# Nanobody Designs Against a Surface-Adhesin E Family Protein

Our target was a surface-adhesin E family protein from Paraburkholderia dipogonis.

Target sequence: MIKLAITLTLVGATQLAHAAEWELYSRGSDMSVFVATDRIVRNGDYVETWQKFIYDKPQRTGKKPYNYSIDQITVYCNPAGYALRLHSITYYTKGGNSVDSISGDGPWENIVPDSIAEGVVTRVCRQ

Starting nanobody, numbered sequentially along the chain: QVQLQESGGGLVQPGGSLRLSCAASGTTLSNYRLGWYRQAPGKERELVASITFNGSKNYAESVEGRFTISRDNVKNTLYLQMNSLKPEDTAMYYCRDFPRDSWGQGTQVTVSS

Here is the predicted structure of the unmutated complex.
């Protein structure tokens, strides 16, 4: 007989509402990419979450430097053809101040072997 | 394998214009994010311009107002229109397909009198 003990932890709203749980899923030529594993919303084969690009060196948008971006994404989790869709990008300074953002639904992009996006499937799609 | 090929570089006088092109072989360019980078001798590679999924564009401060990134979906080609060229724009120019982490071989731009 296996008993699952569930401990209810009284956690203040600030502790539950703080930083996302970022898990590294890919490494590109000059940046690392993370996914928010505690911000996943599932609807059938579609998974909505966030990803973060952290650049090795500061980047620029116009005259303002930025160090990372946070993207709103949807992943299509069908083994017949995984895909990713972007909904927004927000650019941040090292100190966490936003410097620019863009939004609007992008087209679906197939996830192919050895792409930056391939690692997200393992992290967010059910087996 | 995806390979990107840049073209359109060359020697031009200050104040001149060039248009760079980037095409993929074996697949279409991604829809998520594409970019142009450049590397001058002895310097690190830097982002020059990028275009994202909804057509939004971003430019390095040094080229804003002079360079225009664009994409032609019919021709499956990424462009960089470079106007009012200056000697400091001399560099090897590379295109990048971010989702595939793919880079081109580069095309040389030389601006000199």
């Amino acid at each position: 007989m296996i008993k699952l003990a569930i401990t209810l932890t009284l956690v203040g709203a600030t502790q539950l509402a703080h930083a996302a749980e970022w898990e590294l899923y890919s490494r590109g030529s000059d940046m690392s990419v993370f996914v928010a594993t505690d911000r996943i919303v599932r609807n059938g084969d579609y998974v909505e979450t966030w990803q973060k690009f952290i650049y090795d060196k500061p980047q620029r948008t116009g005259k303002k430097p930025y160090n990372y971006s946070i993207d709103q994404i949807t992943v299509y989790c069908n083994p017949a053809g995984y895909a990713l869709r972007l909904h927004s990008i927000t650019y941040y300074t090292k100190g966490g101040n936003s410097v620019d953002s863009i939004s609007g639904d992008g087209p679906w992009e197939n996830i192919v072997p050895d792409s930056i996006a391939e690692g997200v499937v393992t992290r967010v799609c059910r087996q | 394998q995806v390979q990107l090929q840049e073209s359109g570089g060359g020697l031009v006088q200050p104040g001149g214009s060039l248009r760079l092109s980037c095409a993929a072989s074996g697949t279409t360019l991604s829809n998520y994010r594409l970019g142009w980078y450049r590397q001058a001798p002895g310097k690190e590679r830097e982002l020059v311009a990028s275009i994202t999924f909804n057509g939004s564009k971003n430019y390095a401060e040094s080229v804003e107002g002079r360079f225009t990134i664009s994409r032609d979906n019919v021709k499956n080609t990424l462009y960089l229109q470079m106007n009012s060229l200056k000697p400091e724009d001399t560099a090897m120019y590379y295109c990048r397909d971010f989702p595939r982490d793919s880079w081109g071989q580069g095309t040389q731009v030389t601006v000199s009198s």

Every structure and binding effect here was computed, and none was measured.

## The CDR3 loop

We began with D101L in the binder's CDR3. The starting design had no reliable placement on the target, so the aspartate's partners were unknown. Predicted affinity declined, and the start remained our incumbent, the best design so far. The leucine variant could not be placed either, leaving the decline unexplained.

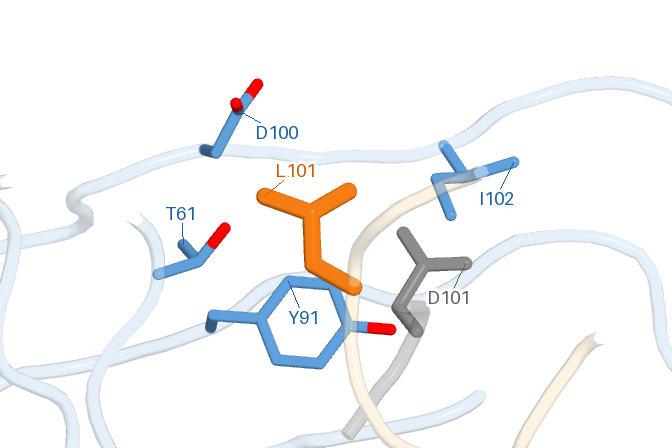
D101L near target T61, Y91, D100 and I102 (blue), with the old side chain gray, the new one orange, and the old binder laid onto the new pose. Dashes in these pictures mark polar contacts in a single prediction; a bond that most other predictions lack is treated as absent in the text.

Next door, R100E reversed the charge of an arginine whose partners were equally unknown. In simulations, this variant bound far more favorably and became the incumbent. The binder now settled into place, with its glutamate against target S115 and I116, hydrogen-bonding to the I116 backbone. Presumably that backbone suited an acceptor, which arginine's side chain lacks.

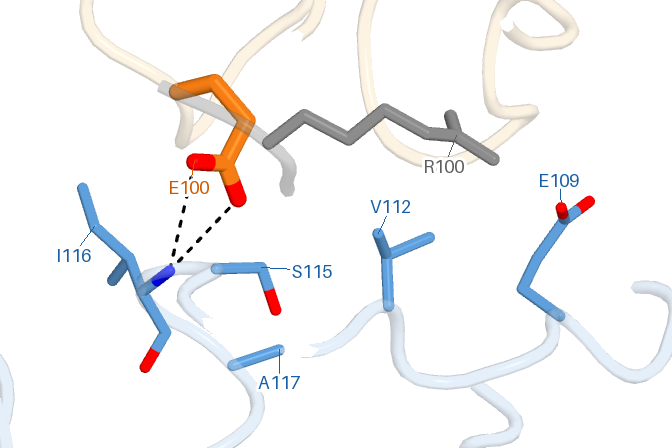
R100E beside target S115, I116 and A117.

E100F replaced that glutamate, the partner of target S115 and I116. With phenylalanine swapped in, we had a weaker predicted binder. The ring lay against target S115 and A117, and binder W103 gained a hydrogen bond to target S29, but these apparently could not replace the backbone bond.

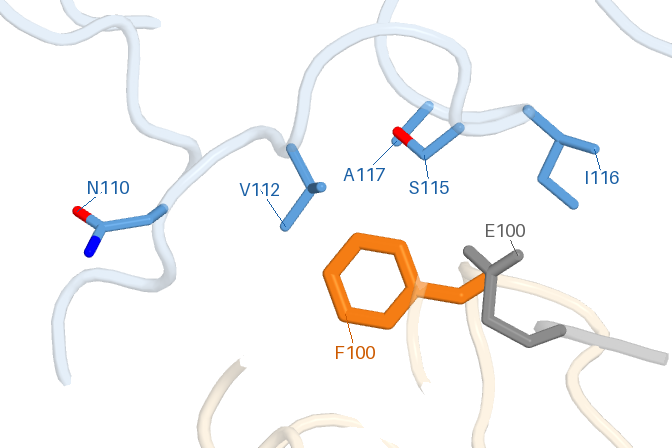
E100F beside target S115, I116 and A117.

F98Y added a hydroxyl to a binder ring resting on target F53 and Y55. Predicted affinity was essentially unaltered, so phenylalanine stayed. The tyrosine touched target M31 and Y55 and hydrogen-bonded to target D30, while binder Y32, R33 and N58 also gained hydrogen bonds. Perhaps these merely repaid the cost of displacing water.

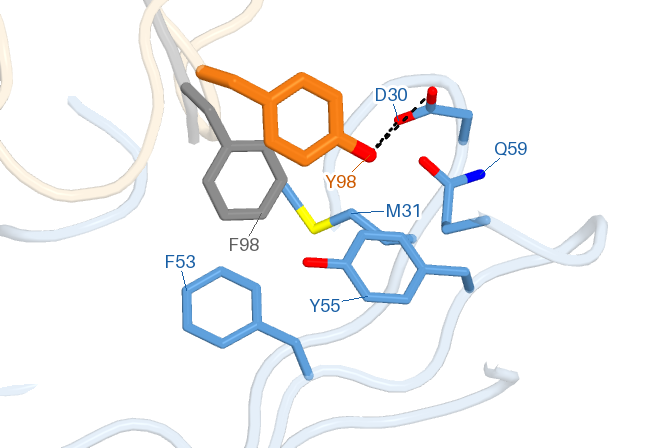
F98Y among target D30, M31, F53 and Y55.

P99D put a charge where the binder's proline had touched target F53 and I116. Computed affinity showed no real departure from the incumbent, which we kept. Aspartate only grazed those residues and target M31, while binder Y32 shifted toward target L84, R85 and P107. The proline's contacts may have been worth little, or the shift compensated.

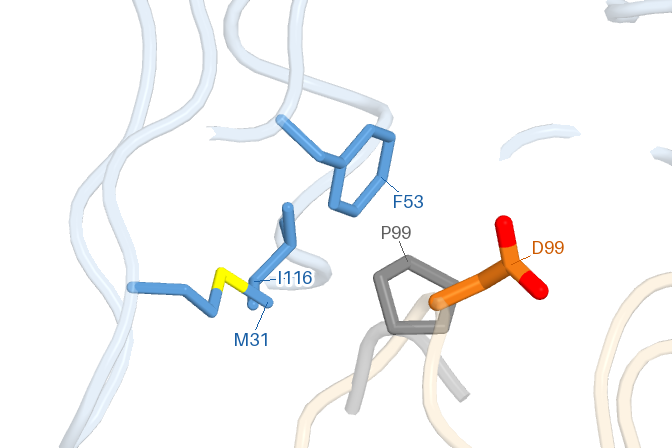
P99D near target M31, F53 and I116.

## The CDR2 loop

N54L removed a binder asparagine that touched target I102 and hydrogen-bonded to the target's S103 backbone. The modelled variant bound less favorably than the incumbent. Leucine reached target I102 and G104, but its side chain cannot form hydrogen bonds, a likely reason for the loss.

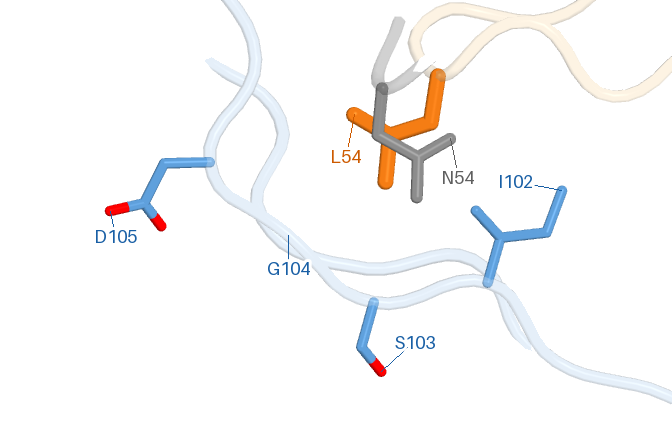
N54L alongside target I102, S103 and G104.

F53E replaced a binder ring nestled among target L86, H87, I89 and the stretch from I102 to G106. The swap left a far weaker predicted binder, with no dependable placement. A carboxylate was probably a poor match for those hydrophobic side chains.

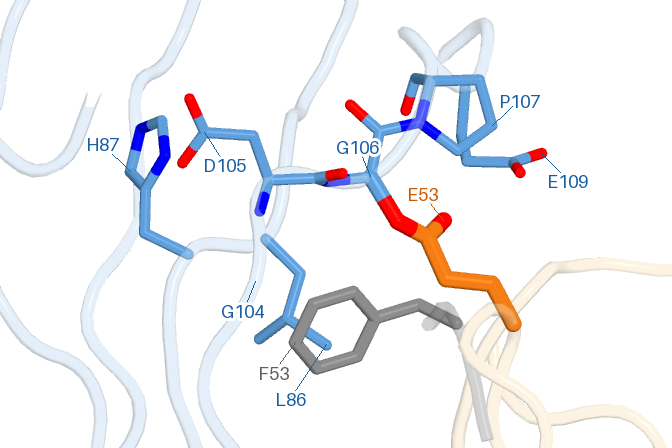
F53E near target L86, H87, G104 and G106.

F53P took the same ring away from target L86, I89 and their neighbors, this time without adding charge. Predicted affinity was severely compromised. Again no convincing complex emerged; proline likely filled too little space, and may also have bent the loop.

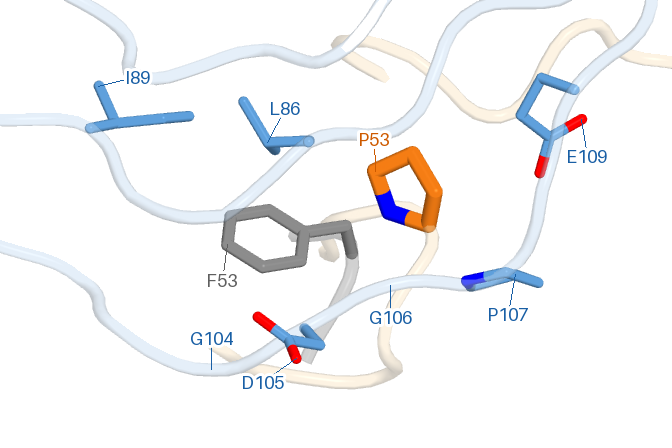
F53P near target L86, I89, G104 and G106.

## CDR3 and CDR1

R96Y exchanged the CDR3 arginine that formed a salt bridge with target D30. Computed affinity fell steeply from the incumbent's. The binder's position became uncertain, suggesting that a bulky neutral ring could not stand in for the charge pair.

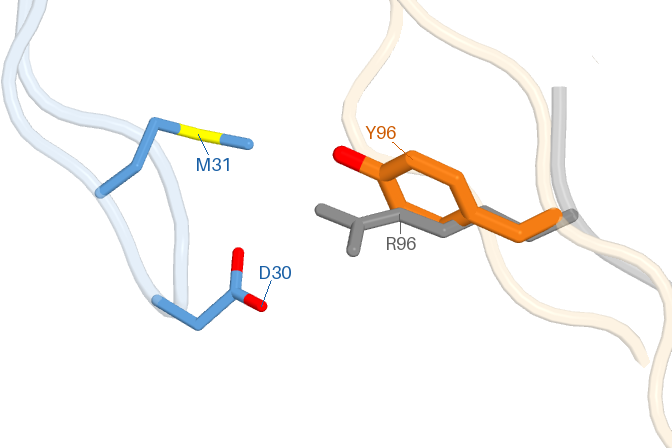
R96Y near target D30 and M31.

In CDR1, Y32V shrank a tyrosine that touched target F53, D71, L86 and I89 and hydrogen-bonded to that D71. In the simulated complex, binding was less favorable than the incumbent's. Valine reached only target L86, so the tyrosine's length, its hydroxyl or both probably mattered.

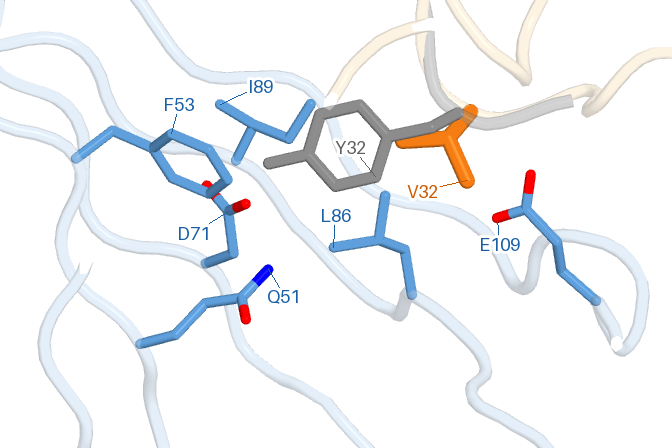
Y32V with target F53, D71, L86 and I89.

R96H took us back to the binder's salt bridge with target D30. With histidine there, the nanobody ended up a weaker predicted binder. This shorter, mostly neutral residue made no lasting contact, and binder D101 stopped resting against target S29. Both replacements pointed to a need for a long, positive side chain.

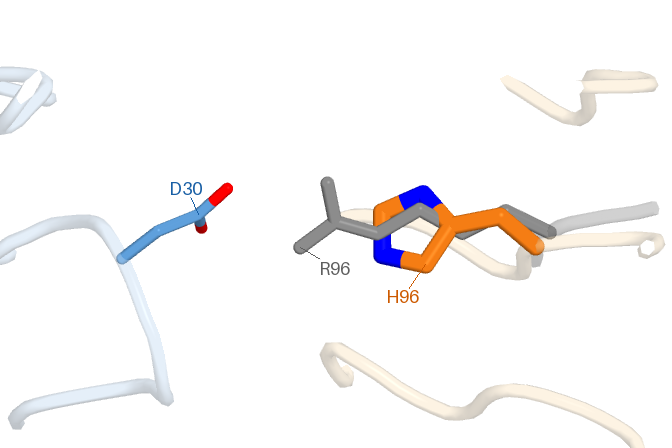
R96H near target D30.

E100Y altered the binder glutamate that touched target S115 and hydrogen-bonded to the target's I116 backbone. Expected affinity was reduced. Tyrosine bonded instead to the backbone of target N110 and lay against target V112 and S115, while binder P99 lost target F53. As with phenylalanine, a ring seemed a poor trade for the glutamate's bond.

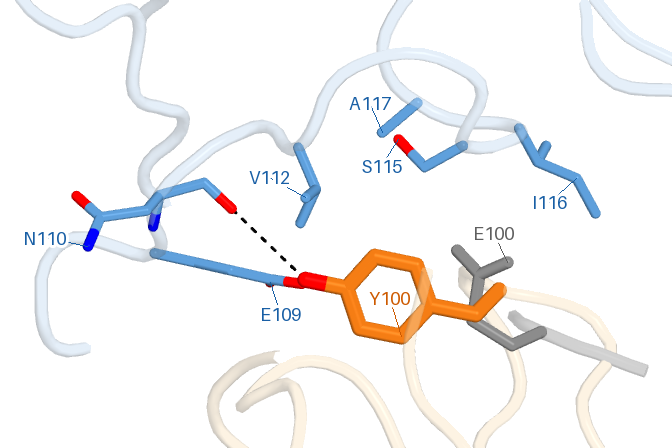
E100Y among target N110, V112, S115 and I116.

P99W put tryptophan in place of the binder proline beside target F53 and I116. Predicted affinity improved greatly, making R100E+P99W the incumbent. The indole pressed against target F53, L84 and A117, plausibly filling hydrophobic space that proline and aspartate had left open. Binder Y32 gained a hydrogen bond to target S69, and binder R33 bonded to the backbone of target R60 and T61. Notably, binder E100 lost its S115 contact and I116 bond on the target, so this arrangement apparently no longer needed them.

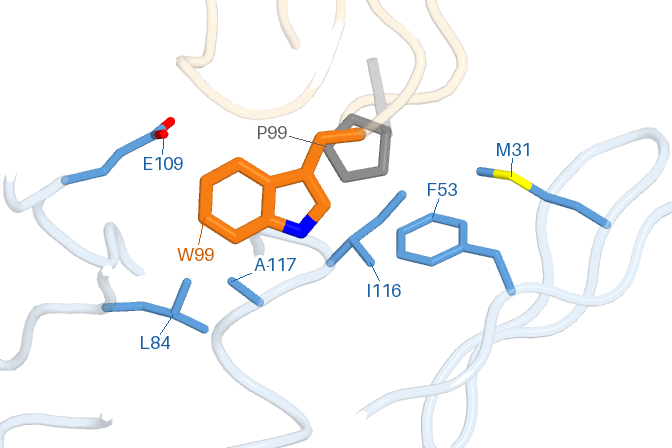
P99W among target F53, L84, I116 and A117.

## Across the three loops

F53L trimmed the CDR2 ring, now surrounded by target L86 through I89, I102, G104 and G106. In simulations, the variant bound far less favorably than the incumbent. Leucine retained only target L86, and binder R33 lost its bonds to the target backbone. Hydrophobicity alone seemed insufficient.

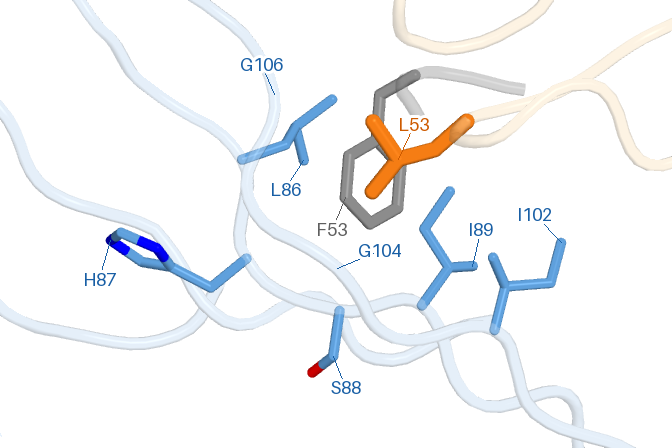
F53L with target L86, I89, I102 and G106.

D101Y replaced a CDR3 aspartate that touched target G28 and M31 and hydrogen-bonded to the side chain and backbone of target S29, close to the like-charged target D30. This swap produced a far weaker predicted binder. Tyrosine touched target G28, M31 and I116 but lost the hydrogen bonds, which likely mattered more than any relief from repulsion.

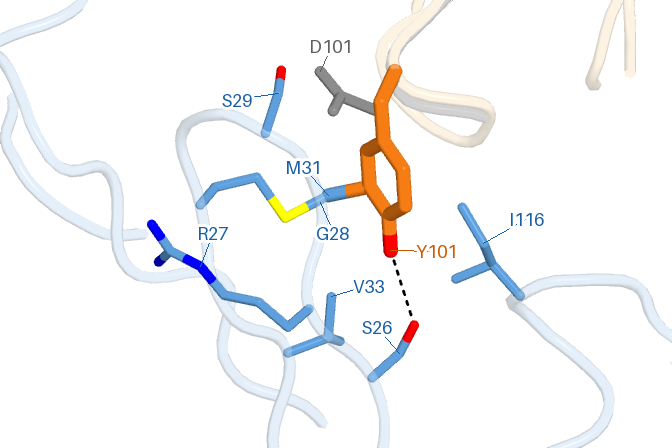
D101Y beside target G28, S29, M31 and I116.

F53H put a smaller, polar ring where the binder's phenylalanine met target L86, I89, I102 and their neighbors. Modelled affinity was badly compromised. Histidine kept much of the packing and hydrogen-bonded to the target's G104 backbone, but lost target H87 and I102, while binder Y32 and R33 lost their recently gained bonds. Taken together, the mutations here suggested a site fitted to a large, nonpolar ring.

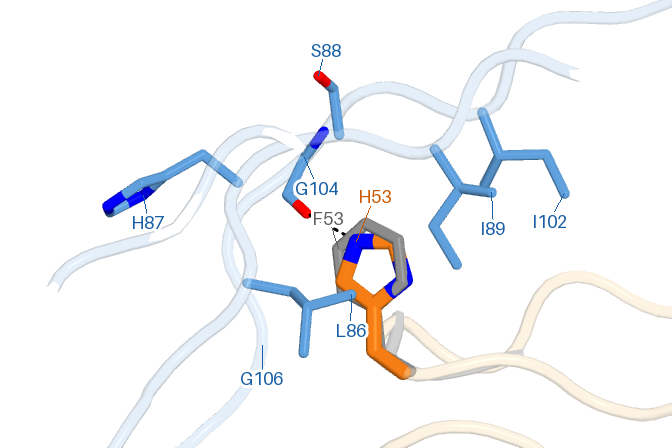
F53H among target L86, H87, I89, I102 and G104.

N58R lengthened a CDR2 residue that had touched only target T61. Computed affinity improved, and the mutation joined the incumbent. Arginine kept that contact, formed a salt bridge with target D100 and hydrogen-bonded to the target's S101 backbone. Its reach and charge apparently outweighed a lost hydrogen bond between binder N31 and target E109.

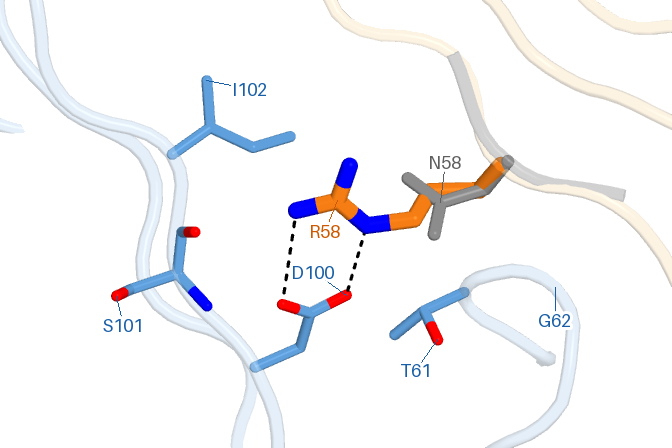
N58R beside target T61, D100 and S101.

R33F removed the CDR1 arginine that hydrogen-bonded to target Y66 and the backbone of target R60 and T61. The simulated variant bound far less favorably than the incumbent. Phenylalanine merely brushed target Y91, and binder L47, S50 and F53 also lost contacts. This polar patch probably needed hydrogen-bond donors, and the ring had none.

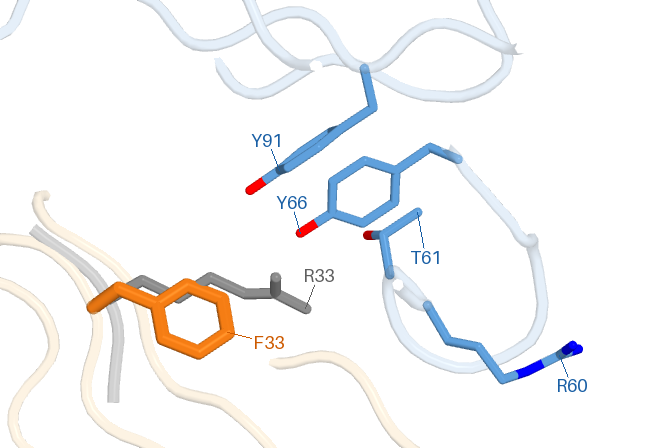
R33F near target R60, T61, Y66 and Y91.

D101V replaced the CDR3 aspartate that lay against target G28, S29 and M31 and hydrogen-bonded to that serine. With valine swapped in, predicted binding was weaker. Valine touched only target I116, and binder W99 lost contact with target Q51. Once more, the missing bonds to the serine offered a plausible explanation.

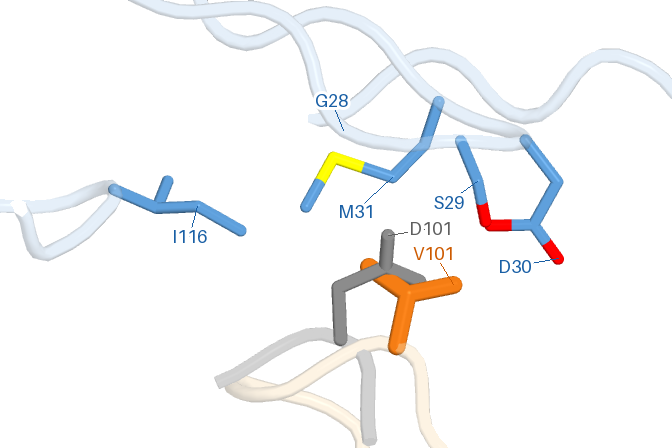
D101V near target G28, S29, M31 and I116.

## The whole interface

The best design overall was R100E+P99W+N58R, predicted to bind far better than the start, with a confidently modelled interface.

Final sequence: QVQLQESGGGLVQPGGSLRLSCAASGTTLSNYRLGWYRQAPGKERELVASITFNGSKRYAESVEGRFTISRDNVKNTLYLQMNSLKPEDTAMYYCRDFWEDSWGQGTQVTVSS

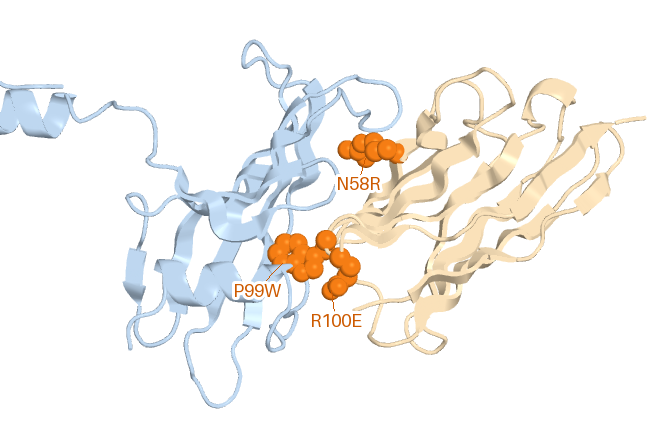
The final complex, with the target pale blue, the binder pale orange, and the side chains changed by R100E+P99W+N58R as orange spheres.

So what did this target want? The predictions favored large aromatics on the binder: F53 among target L86, I89 and I102, W99 against target F53, L84 and A117, and Y32 hydrogen-bonding to target S69 and D71. They also favored long, positive side chains, with binder R96 and R58 pairing with target D30 and D100 respectively, and binder R33 bonding to the backbone of target R60 and T61. Short hydrogen-bonding residues suited binder positions 54 and 101, facing target S103 and S29. Glutamate was the best residue tried at binder position 100, although it had no direct contact in the final model, and position 98 accepted phenylalanine or tyrosine.

The predictions argued against making binder F53 smaller or polar, shrinking Y32, keeping arginine at position 100, or trading the binder's well-paired polar side chains for hydrophobic or aromatic ones.